The target is a DUF2175 domain-containing protein from Thermoplasmata, and the sequence used here may be one domain of it. Its site spans a helical surface, a stretch of strand and loops near the N terminus. The binder is a nanobody (VHH).

Target sequence: MEYKCYICKKAFRSGEKFTFTKEGSVHLDCFVSDKRLKIEENKIEKLRTLSLILDYELTYLVELLNIKPEDDESKEITRQKIKELEKASGETTKMIYEL

Starting binder: QVQLVESGGGLVQPGGSLRLSCVDSRSIISTYVLNWYRQAPGKERELVAALTISDRAFYADSVKGRFTISRDNAKNTVYLQMRDLKPEDTAVYYCNLFNIATPRLAPWGQGTQVTVSS

Backbone model:
């Protein structure tokens, strides 16, 4: 069984970016496209900006997860940064969701 | 390699409580999204709870307000606290984990049976 995007109903593949809302897991592109169809014209620039920020945050999160540190101190440093970044991506996701 | 062992199931009366545990032998749960699934006889396995790396929790509508997902990173253990149990909650419960860098679920464990008898 696989996690699925709640918009397109397809499973996530390696390299695909996704996030979480209160409705479940969702592809970054599906989430942004769906929101763009529903929001007021005067919020389109804010959506564009937040979407780019979220894209960078998710990209960086993948890179941090791939570091694979070898000693306990480096593992803890990496874990803290991963947690901070995932939290930030969740906050950005919420800002988009609430537009 | 990931090895997930579920425990804490049992027979309980409606309205009762159980706490399920899932132990990951590799001690790495802190960098994964943690999940509980359940599968009732004749039904597909369904996601009932998820906990993100930063501890944001999500629940299926059928269990909201009654179930709580949590973790103890020091013990490499994921928990599902189940309250106000109903006959509809009868199922085998499984944990799993994944993250955005490795979006494949781990191999399923044997699960733990929860039976709520009316």
């Amino acid at each position: 069984m696989e996690y699925k995007c709640y918009i397109c109903k397809k499973a996530f593949r390696s390299g695909e970016k996704f996030t979480f809302t209160k409705e479940g897991s969702v592809h970054l592109d599906c989430f942004v496209s769906d929101k763009r169809l529903k929001i007021e014209e005067n919020k389109i620039e804010k959506l564009r900006t937040l979407s780019l920020i979220l894209d960078y945050e998710l990209t960086y999160l993948v890179e941090l997860l791939n570091i694979k540190p070898e000693d306990d101190e480096s593992k803890e440093i990496t874990r803290q940064k991963i947690k901070e970044l995932e939290k930030a991506s969740g906050e950005t996701t919420k800002m988009i969701y609430e537009l | 390699q990931v090895q997930l062992v579920e425990s804490g199931g049992g027979l309980v009366q409606p309205g009762g409580s159980l706490r399920l545990s899932c132990v990951d032998s590799r001690s790495i749960i802190s960098t994964y999204v943690l999940n509980w699934y359940r599968q009732a006889p004749g039904k597909e396995r369904e996601l009932v709870a998820a906990l993100t790396i930063s501890d944001r929790a999500f629940y299926a509508d059928s269990v909201k307000g009654r179930f709580t997902i949590s973790r103890d990173n020091a013990k490499n253990t994921v928990y599902l606290q189940m309250r106000d149990l109903k006959p509809e909650d009868t199922a085998v419960y499984y944990c799993n984990l994944f993250n955005i860098a490795t979006p494949r679920l781990a191999p399923w464990g044997q699960g733990t049976q929860v039976t709520v008898s009316s």

Every structure and outcome here comes from computational prediction, with nothing measured in a lab. Numbering runs sequentially along each chain and follows no antibody scheme. Each trial applies mutations to the parent sequence, the best binder so far.

Trial 1 makes p.Ile100Leu and p.Leu105Pro in CDR3, and this binder should bind about as avidly as the parent sequence. Like isoleucine, Leu100 lies against target Phe18, Leu61 and Val62, though it trades target Leu58 for Lys17. Pro105 rests on target Tyr3, where leucine only grazed the N terminus. Similar hydrophobic coverage probably explains the tie, and the parent sequence stays.

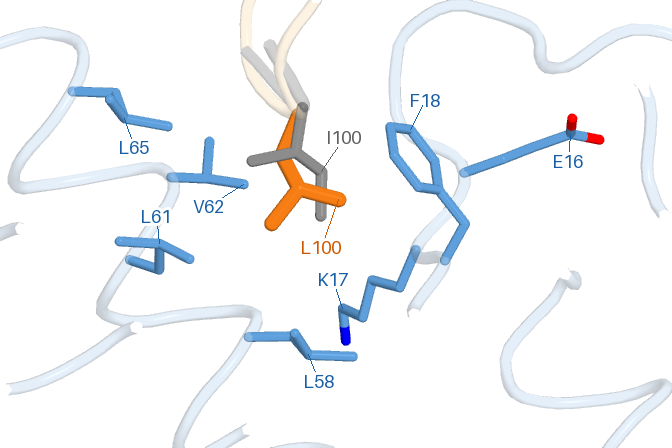
p.Ile100Leu near target Phe18, Leu61 and Val62, with the old side chain gray, the new one orange and target residues blue. Each close-up shows one of several predicted models, with close polar atoms joined by dashes; only those that persist from model to model count as bonds in the text.

Trial 2 pairs p.Ser54Arg in CDR2 with p.Ile100Phe, and binding is predicted to go down. The model cannot place this variant reliably, so its contacts are unknown. Binder Ser54 hydrogen-bonds to target Glu86 through both backbone and side chain, a close arrangement that arginine may be too long to keep. Phenylalanine could also crowd the hydrophobic patch.

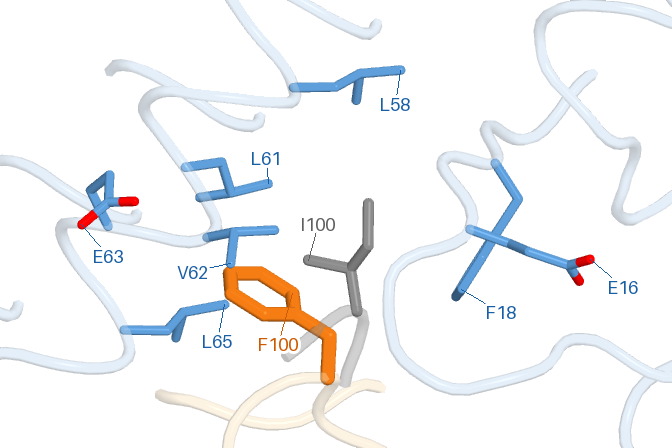
p.Ile100Phe near target Phe18, Leu61 and Val62, with the variant laid onto the earlier design's pose.

In trial 3, the model says p.Val33Ile in CDR1 with p.Ser54Asp weakens the interface. No dependable pose emerges. Isoleucine adds bulk where valine already meets target Phe20, while aspartate puts a negative charge beside target Glu86. Repulsion is plausible, but the two effects cannot be separated.

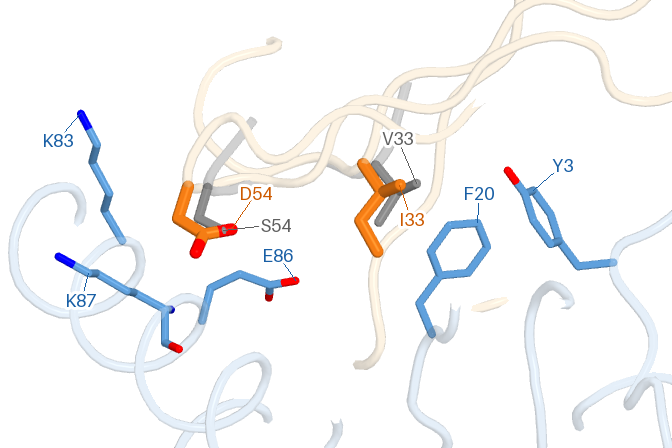
p.Ser54Asp and p.Val33Ile near target Phe20, Glu86 and Lys87.

Trial 4 carries p.Ser54Thr and p.Phe98Tyr, and should bind less avidly than the parent sequence. Its placement is uncertain. Threonine keeps the hydroxyl but adds a methyl beside target Glu86, and tyrosine adds a hydroxyl to the CDR3 ring that sits against target Tyr3 and Phe18. Both changes are small, which suggests that at least one position has little tolerance.

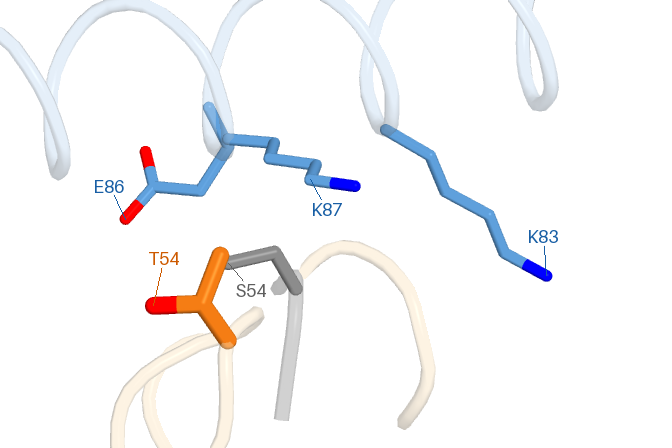
p.Ser54Thr near target Lys83, Glu86 and Lys87.

Trial 5 applies p.Ser30Gly, p.Ala50Ser, p.Ile100Met and p.Pro103Lys, and predicted binding goes up sharply. Where proline met only target Ser14, Lys103 lies along target Phe12, Arg13 and Phe18 and hydrogen-bonds to the backbone of target Glu16. Lysine suits such a spot, with a long carbon chain for packing and an amine for a backbone carbonyl. Binder Ser50 adds a hydrogen bond to target Tyr3, Met100 keeps target Phe18 and Leu61, and Gly30 remains peripheral.

Elsewhere, binder Ile53 gains a backbone hydrogen bond to target Glu86, and binder Asn99 leaves target Leu65. The credit belongs to the set, and all four mutations enter the parent sequence.

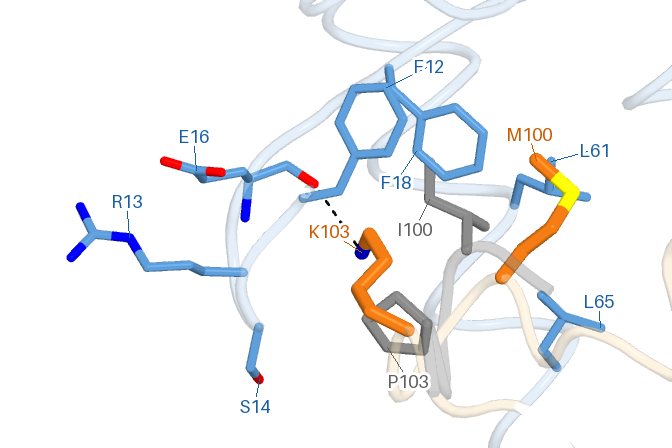
p.Ile100Met and p.Pro103Lys near target Phe12, Arg13, Glu16, Phe18 and Leu61.

In trial 6, the model says p.Asn35Gln in CDR1 with p.Ile53Thr in CDR2 weakens the interface. Asparagine packed and hydrogen-bonded against target Tyr3, but the longer glutamine hardly reaches a useful contact. Isoleucine covered target Ile82, Lys83 and Glu86, which the smaller, more polar threonine only skims. Both losses probably outweigh new packing between binder Thr52 and target Glu86.

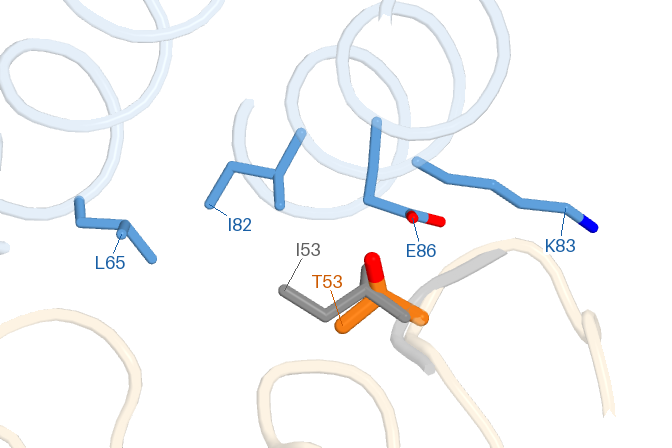
p.Ile53Thr near target Ile82, Lys83 and Glu86.

Trial 7 combines p.Ser54Arg and p.Arg56Tyr in CDR2, and should bind far less avidly than the parent sequence. The model finds no settled arrangement. In the parent sequence, Arg56 forms a salt bridge with target Glu86, hydrogen-bonds to the backbone of target Phe20 and touches target Gly90. Tyrosine cannot supply that charge, and moving an arginine to position 54 apparently does not compensate.

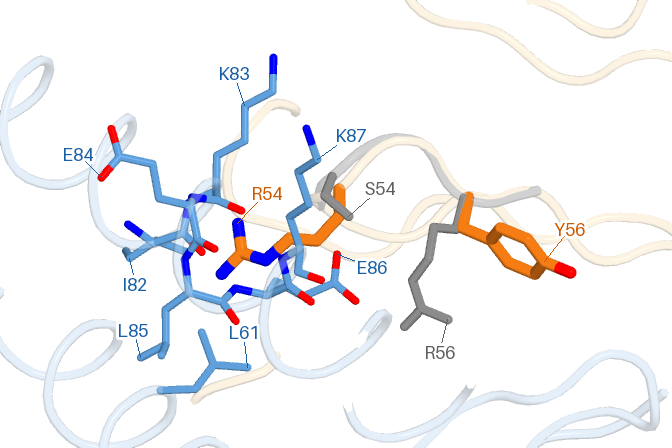
p.Ser54Arg and p.Arg56Tyr near target Glu86 and Lys87, with the variant laid onto the earlier design's pose.

If p.Arg56Tyr and p.Lys103Trp are applied, as in trial 8, binding is expected to fall steeply. The pose is unresolved. The binder gives up positive side chains at two separate parts of the site, one paired with target Glu86 and the other reaching the target Glu16 backbone. Rigid aromatic rings are probably poor substitutes for these flexible hydrogen-bond donors.

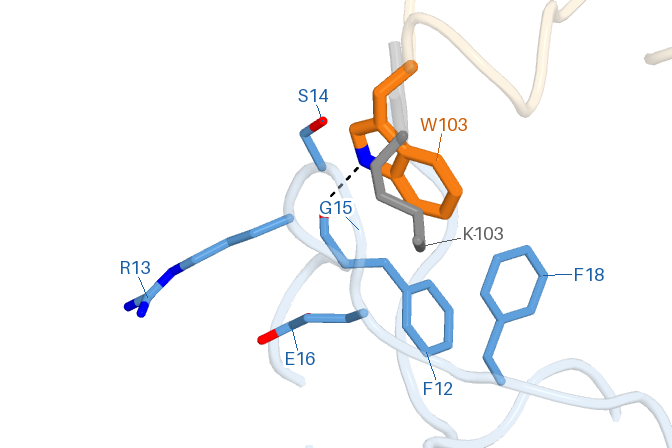
p.Lys103Trp near target Phe12, Arg13, Glu16 and Phe18.

In trial 9, the model says p.Thr52Arg with p.Arg56Tyr greatly weakens the interface. It offers no trustworthy complex. Binder Thr52 in CDR2 both contacts target Phe20 and hydrogen-bonds to target Glu86, a double role suited to a compact side chain with a methyl and a hydroxyl. Arginine may not fit there, and the salt bridge from position 56 is forfeited too.

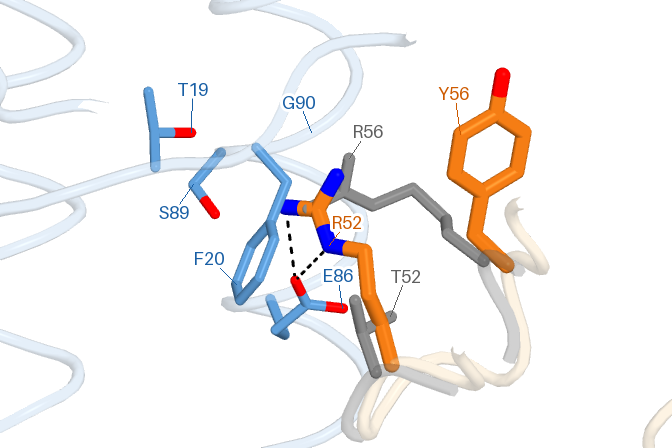
p.Thr52Arg and p.Arg56Tyr near target Phe20, Glu86 and Gly90.

Trial 10 introduces p.Val33Met, p.Ser54Trp, p.Arg56Tyr and p.Phe98Lys, and should bind much less avidly than the parent sequence. With no reliable pose, only the old contacts offer clues. Two polar partners of target Glu86 become bulky aromatics, a longer chain faces target Phe20, and a charge replaces the ring against target Tyr3 and Phe18. Any of these could be costly.

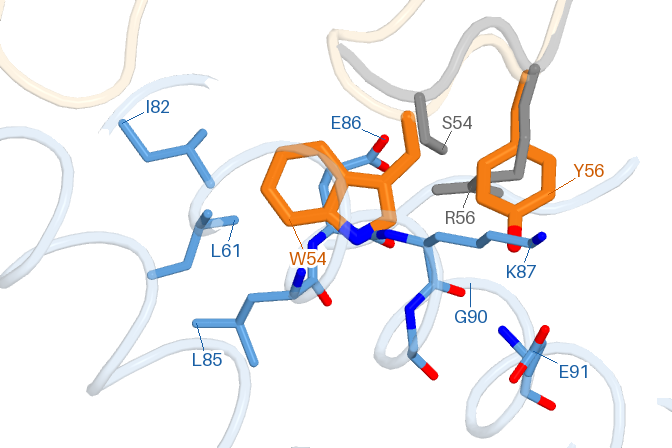
p.Ser54Trp and p.Arg56Tyr near target Glu86, Lys87 and Gly90, with the variant laid onto the earlier design's pose.

Trial 11 applies p.Ile53Tyr and p.Arg56His, and predicted binding drops a long way. The binder's position is again in doubt. Tyrosine may be too large for isoleucine's place against the target helix at Ile82 and Lys83. Histidine is shorter than arginine and mostly neutral, so it is unlikely to preserve the salt bridge to target Glu86.

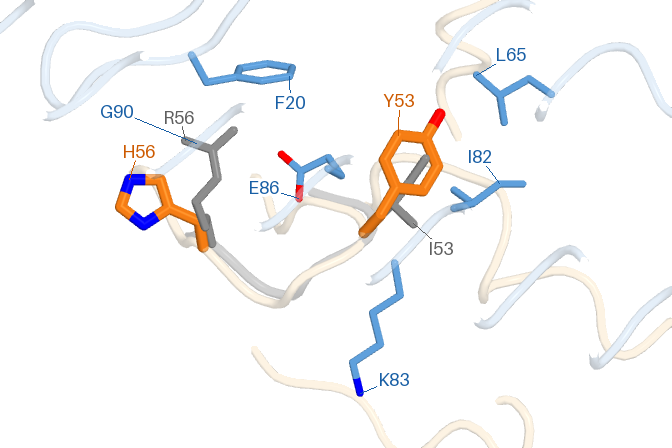
p.Ile53Tyr and p.Arg56His near target Phe20, Ile82, Lys83 and Glu86.

In trial 12, the model says p.Met100Leu with p.Lys103Pro weakens the interface severely. Leu100 keeps target Phe18 and Leu61 and adds Lys17 and Val62. Pro103 meets only target Arg13 and Ser14, losing the aromatic contacts and the bond to the Glu16 backbone. Binder Asn99 returns to target Leu65, while binder Ile53 loses its backbone hydrogen bond. Since leucine seemed tolerated in trial 1, losing lysine is the likelier cause, although methionine may matter as well.

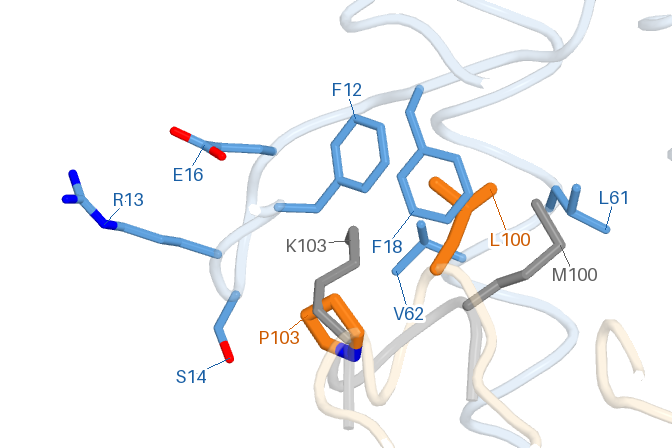
p.Met100Leu and p.Lys103Pro near target Phe12, Arg13, Glu16, Phe18 and Leu61.

Trial 13 carries p.Thr31Tyr, p.Ile53Leu, p.Phe58Trp and p.Phe98Arg, and should bind far less avidly than the parent sequence. No convincing complex forms in the model. Tyrosine enlarges a marginal CDR1 contact, leucine reshapes the contact with the target helix, and tryptophan enlarges the CDR2 ring against target Phe20, Thr21 and Lys22. Arginine brings charge to the aromatic contact with target Tyr3 and Phe18. The blame cannot be divided.

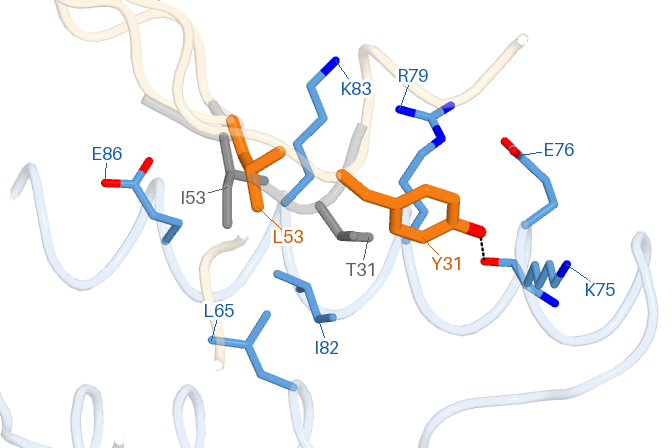
p.Ile53Leu and p.Thr31Tyr near target Leu65, Arg79, Ile82 and Glu86.

If p.Gly30Lys, p.Ser50Asn, p.Phe58Leu and p.Phe98His are applied, as in trial 14, binding is predicted to go down heavily. The docking is too uncertain to interpret. Lysine could repel nearby target Arg79, asparagine alters a hydrogen-bond partner of target Tyr3, and leucine changes the packing against target Phe20. Histidine makes position 98 more polar, like every earlier replacement there, though none of those came alone either.

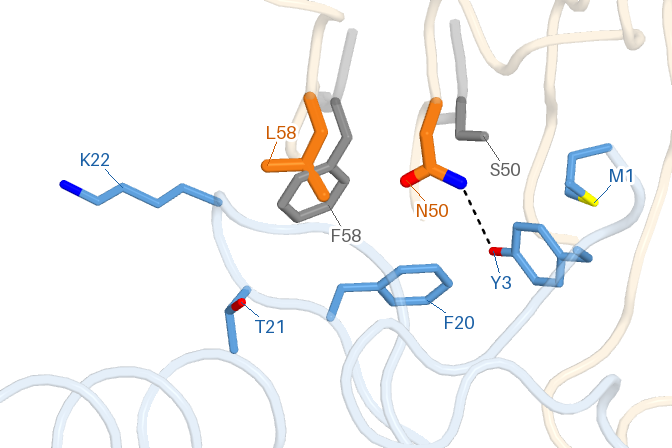
p.Phe58Leu and p.Ser50Asn near target Tyr3, Phe20, Thr21 and Lys22.

In trial 15, the model says p.Thr52Tyr with p.Phe58Arg weakens the interface. Tyr52 still meets target Phe20 but loses the hydrogen bond to target Glu86, and binder Ile53 loses its backbone bond to the same residue. Arg58 leaves target Phe20 to hydrogen-bond with the backbone of target Lys22 and Glu23 and touch Gly24. Binder Met100 picks up target Phe20, but these gains apparently do not repay the losses.

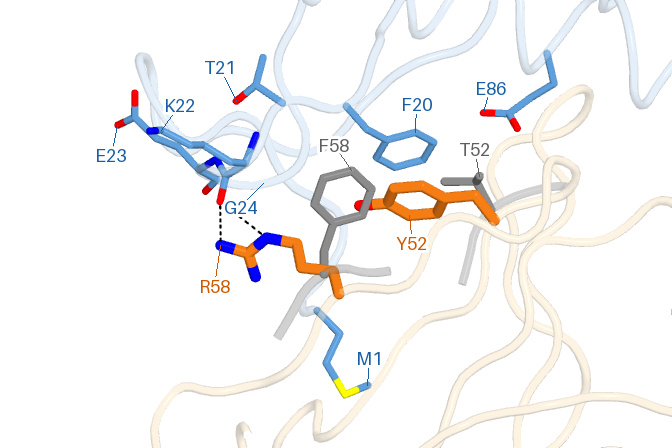
p.Phe58Arg and p.Thr52Tyr near target Phe20, Lys22, Glu23, Gly24 and Glu86.

Trial 16 makes p.Asn35Leu and p.Leu105Met, and should bind more avidly than the parent sequence. Leu35 keeps the packing against target Tyr3, although the hydrogen bonds to that tyrosine from binder positions 35 and 50 both disappear. Met105 rests on target Glu2, where leucine had no lasting contact, and binder Phe98 extends to target Phe12. Nonpolar packing may serve this corner better than those hydrogen bonds did. Both mutations are carried forward.

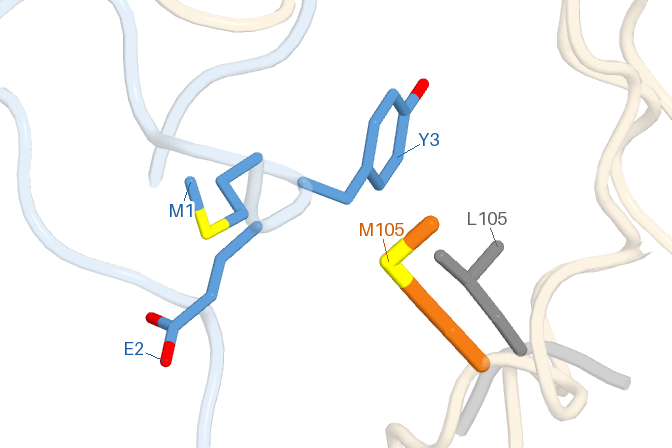
p.Leu105Met near target Met1, Glu2 and Tyr3.

Trial 17 applies p.Tyr32His in CDR1 and p.Phe58Leu, and predicted binding goes up. Leu58 retains target Phe20 and Lys22 and exchanges Thr21 for Gly24, perhaps because a smaller hydrophobic side chain settles more easily against this loop. Neither tyrosine nor histidine at position 32 holds a contact with the target, so any contribution there is unexplained. Both mutations join the parent sequence, which suggests that Leu58 alone was not the problem in trial 14.

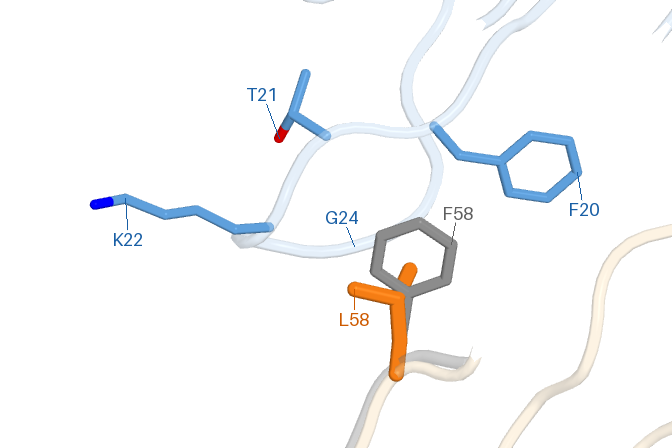
p.Phe58Leu near target Phe20, Thr21, Lys22 and Gly24.

In trial 18, the model says p.Thr31Ser with p.Leu35Phe greatly weakens the interface. Ser31 loses threonine's faint contacts with the target helices. Phe35 still meets target Tyr3, but binder framework residue Leu47 no longer does. CDR2 gains some packing, yet binder Ile53 loses its backbone hydrogen bond and Ser54 its packing with target Glu86. The larger ring may be pushing the binder out of register.

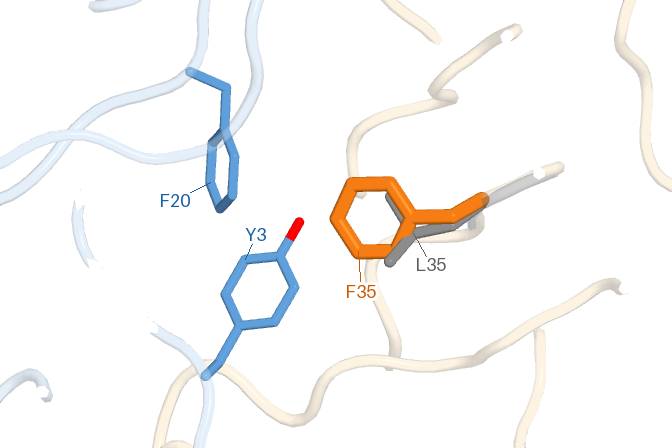
p.Leu35Phe near target Tyr3 and Phe20, with the old binder laid onto the new pose.

The best design is the one from trial 17. It carries p.Ser30Gly, p.Tyr32His, p.Asn35Leu, p.Ala50Ser, p.Phe58Leu, p.Ile100Met, p.Pro103Lys and p.Leu105Met. It is predicted to bind far better than the starting binder, and its modelled interface is confident.

Final binder: QVQLVESGGGLVQPGGSLRLSCVDSRSIIGTHVLLWYRQAPGKERELVASLTISDRALYADSVKGRFTISRDNAKNTVYLQMRDLKPEDTAVYYCNLFNMATKRMAPWGQGTQVTVSS

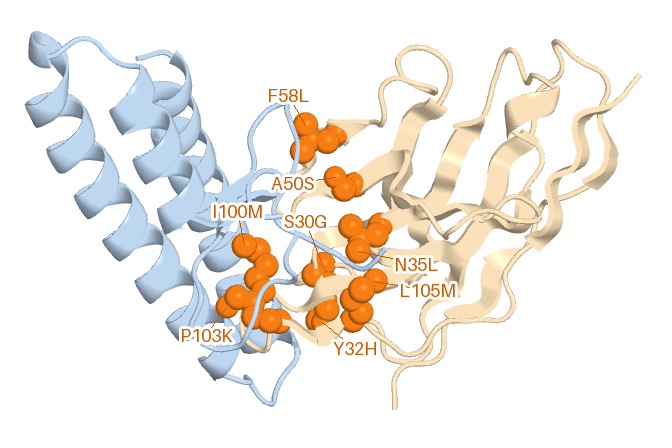
The whole final complex, with the target pale blue, the binder pale orange and side chains that differ from the start as orange spheres.

The predictions favor a binder that surrounds target Glu86 with hydrogen bonds from CDR2, using small hydroxyl side chains at Thr52 and Ser54, with Ile53 lying against the helix. They also favor keeping Arg56, since every variant replacing it fares far worse, although it is not among the final model's main contacts.

The target's aromatic residues appear to want moderately sized hydrophobic partners. Binder Leu35 and Leu47 meet target Tyr3, binder Val33 and Leu58 meet target Phe20, and binder Phe98 spans target Tyr3, Phe12 and Phe18. Binder Met100 links the strand to target Leu61, Lys103 offers both packing and a bond to the target Glu16 backbone, and Met105 reaches target Glu2.

The predictions disfavor extra bulk at binder positions 52 and 54, an acid beside target Glu86, glutamine or phenylalanine at 35, polar replacements at 98, and proline or tryptophan at 103. Because every trial changes several residues, these preferences remain inferences from combinations.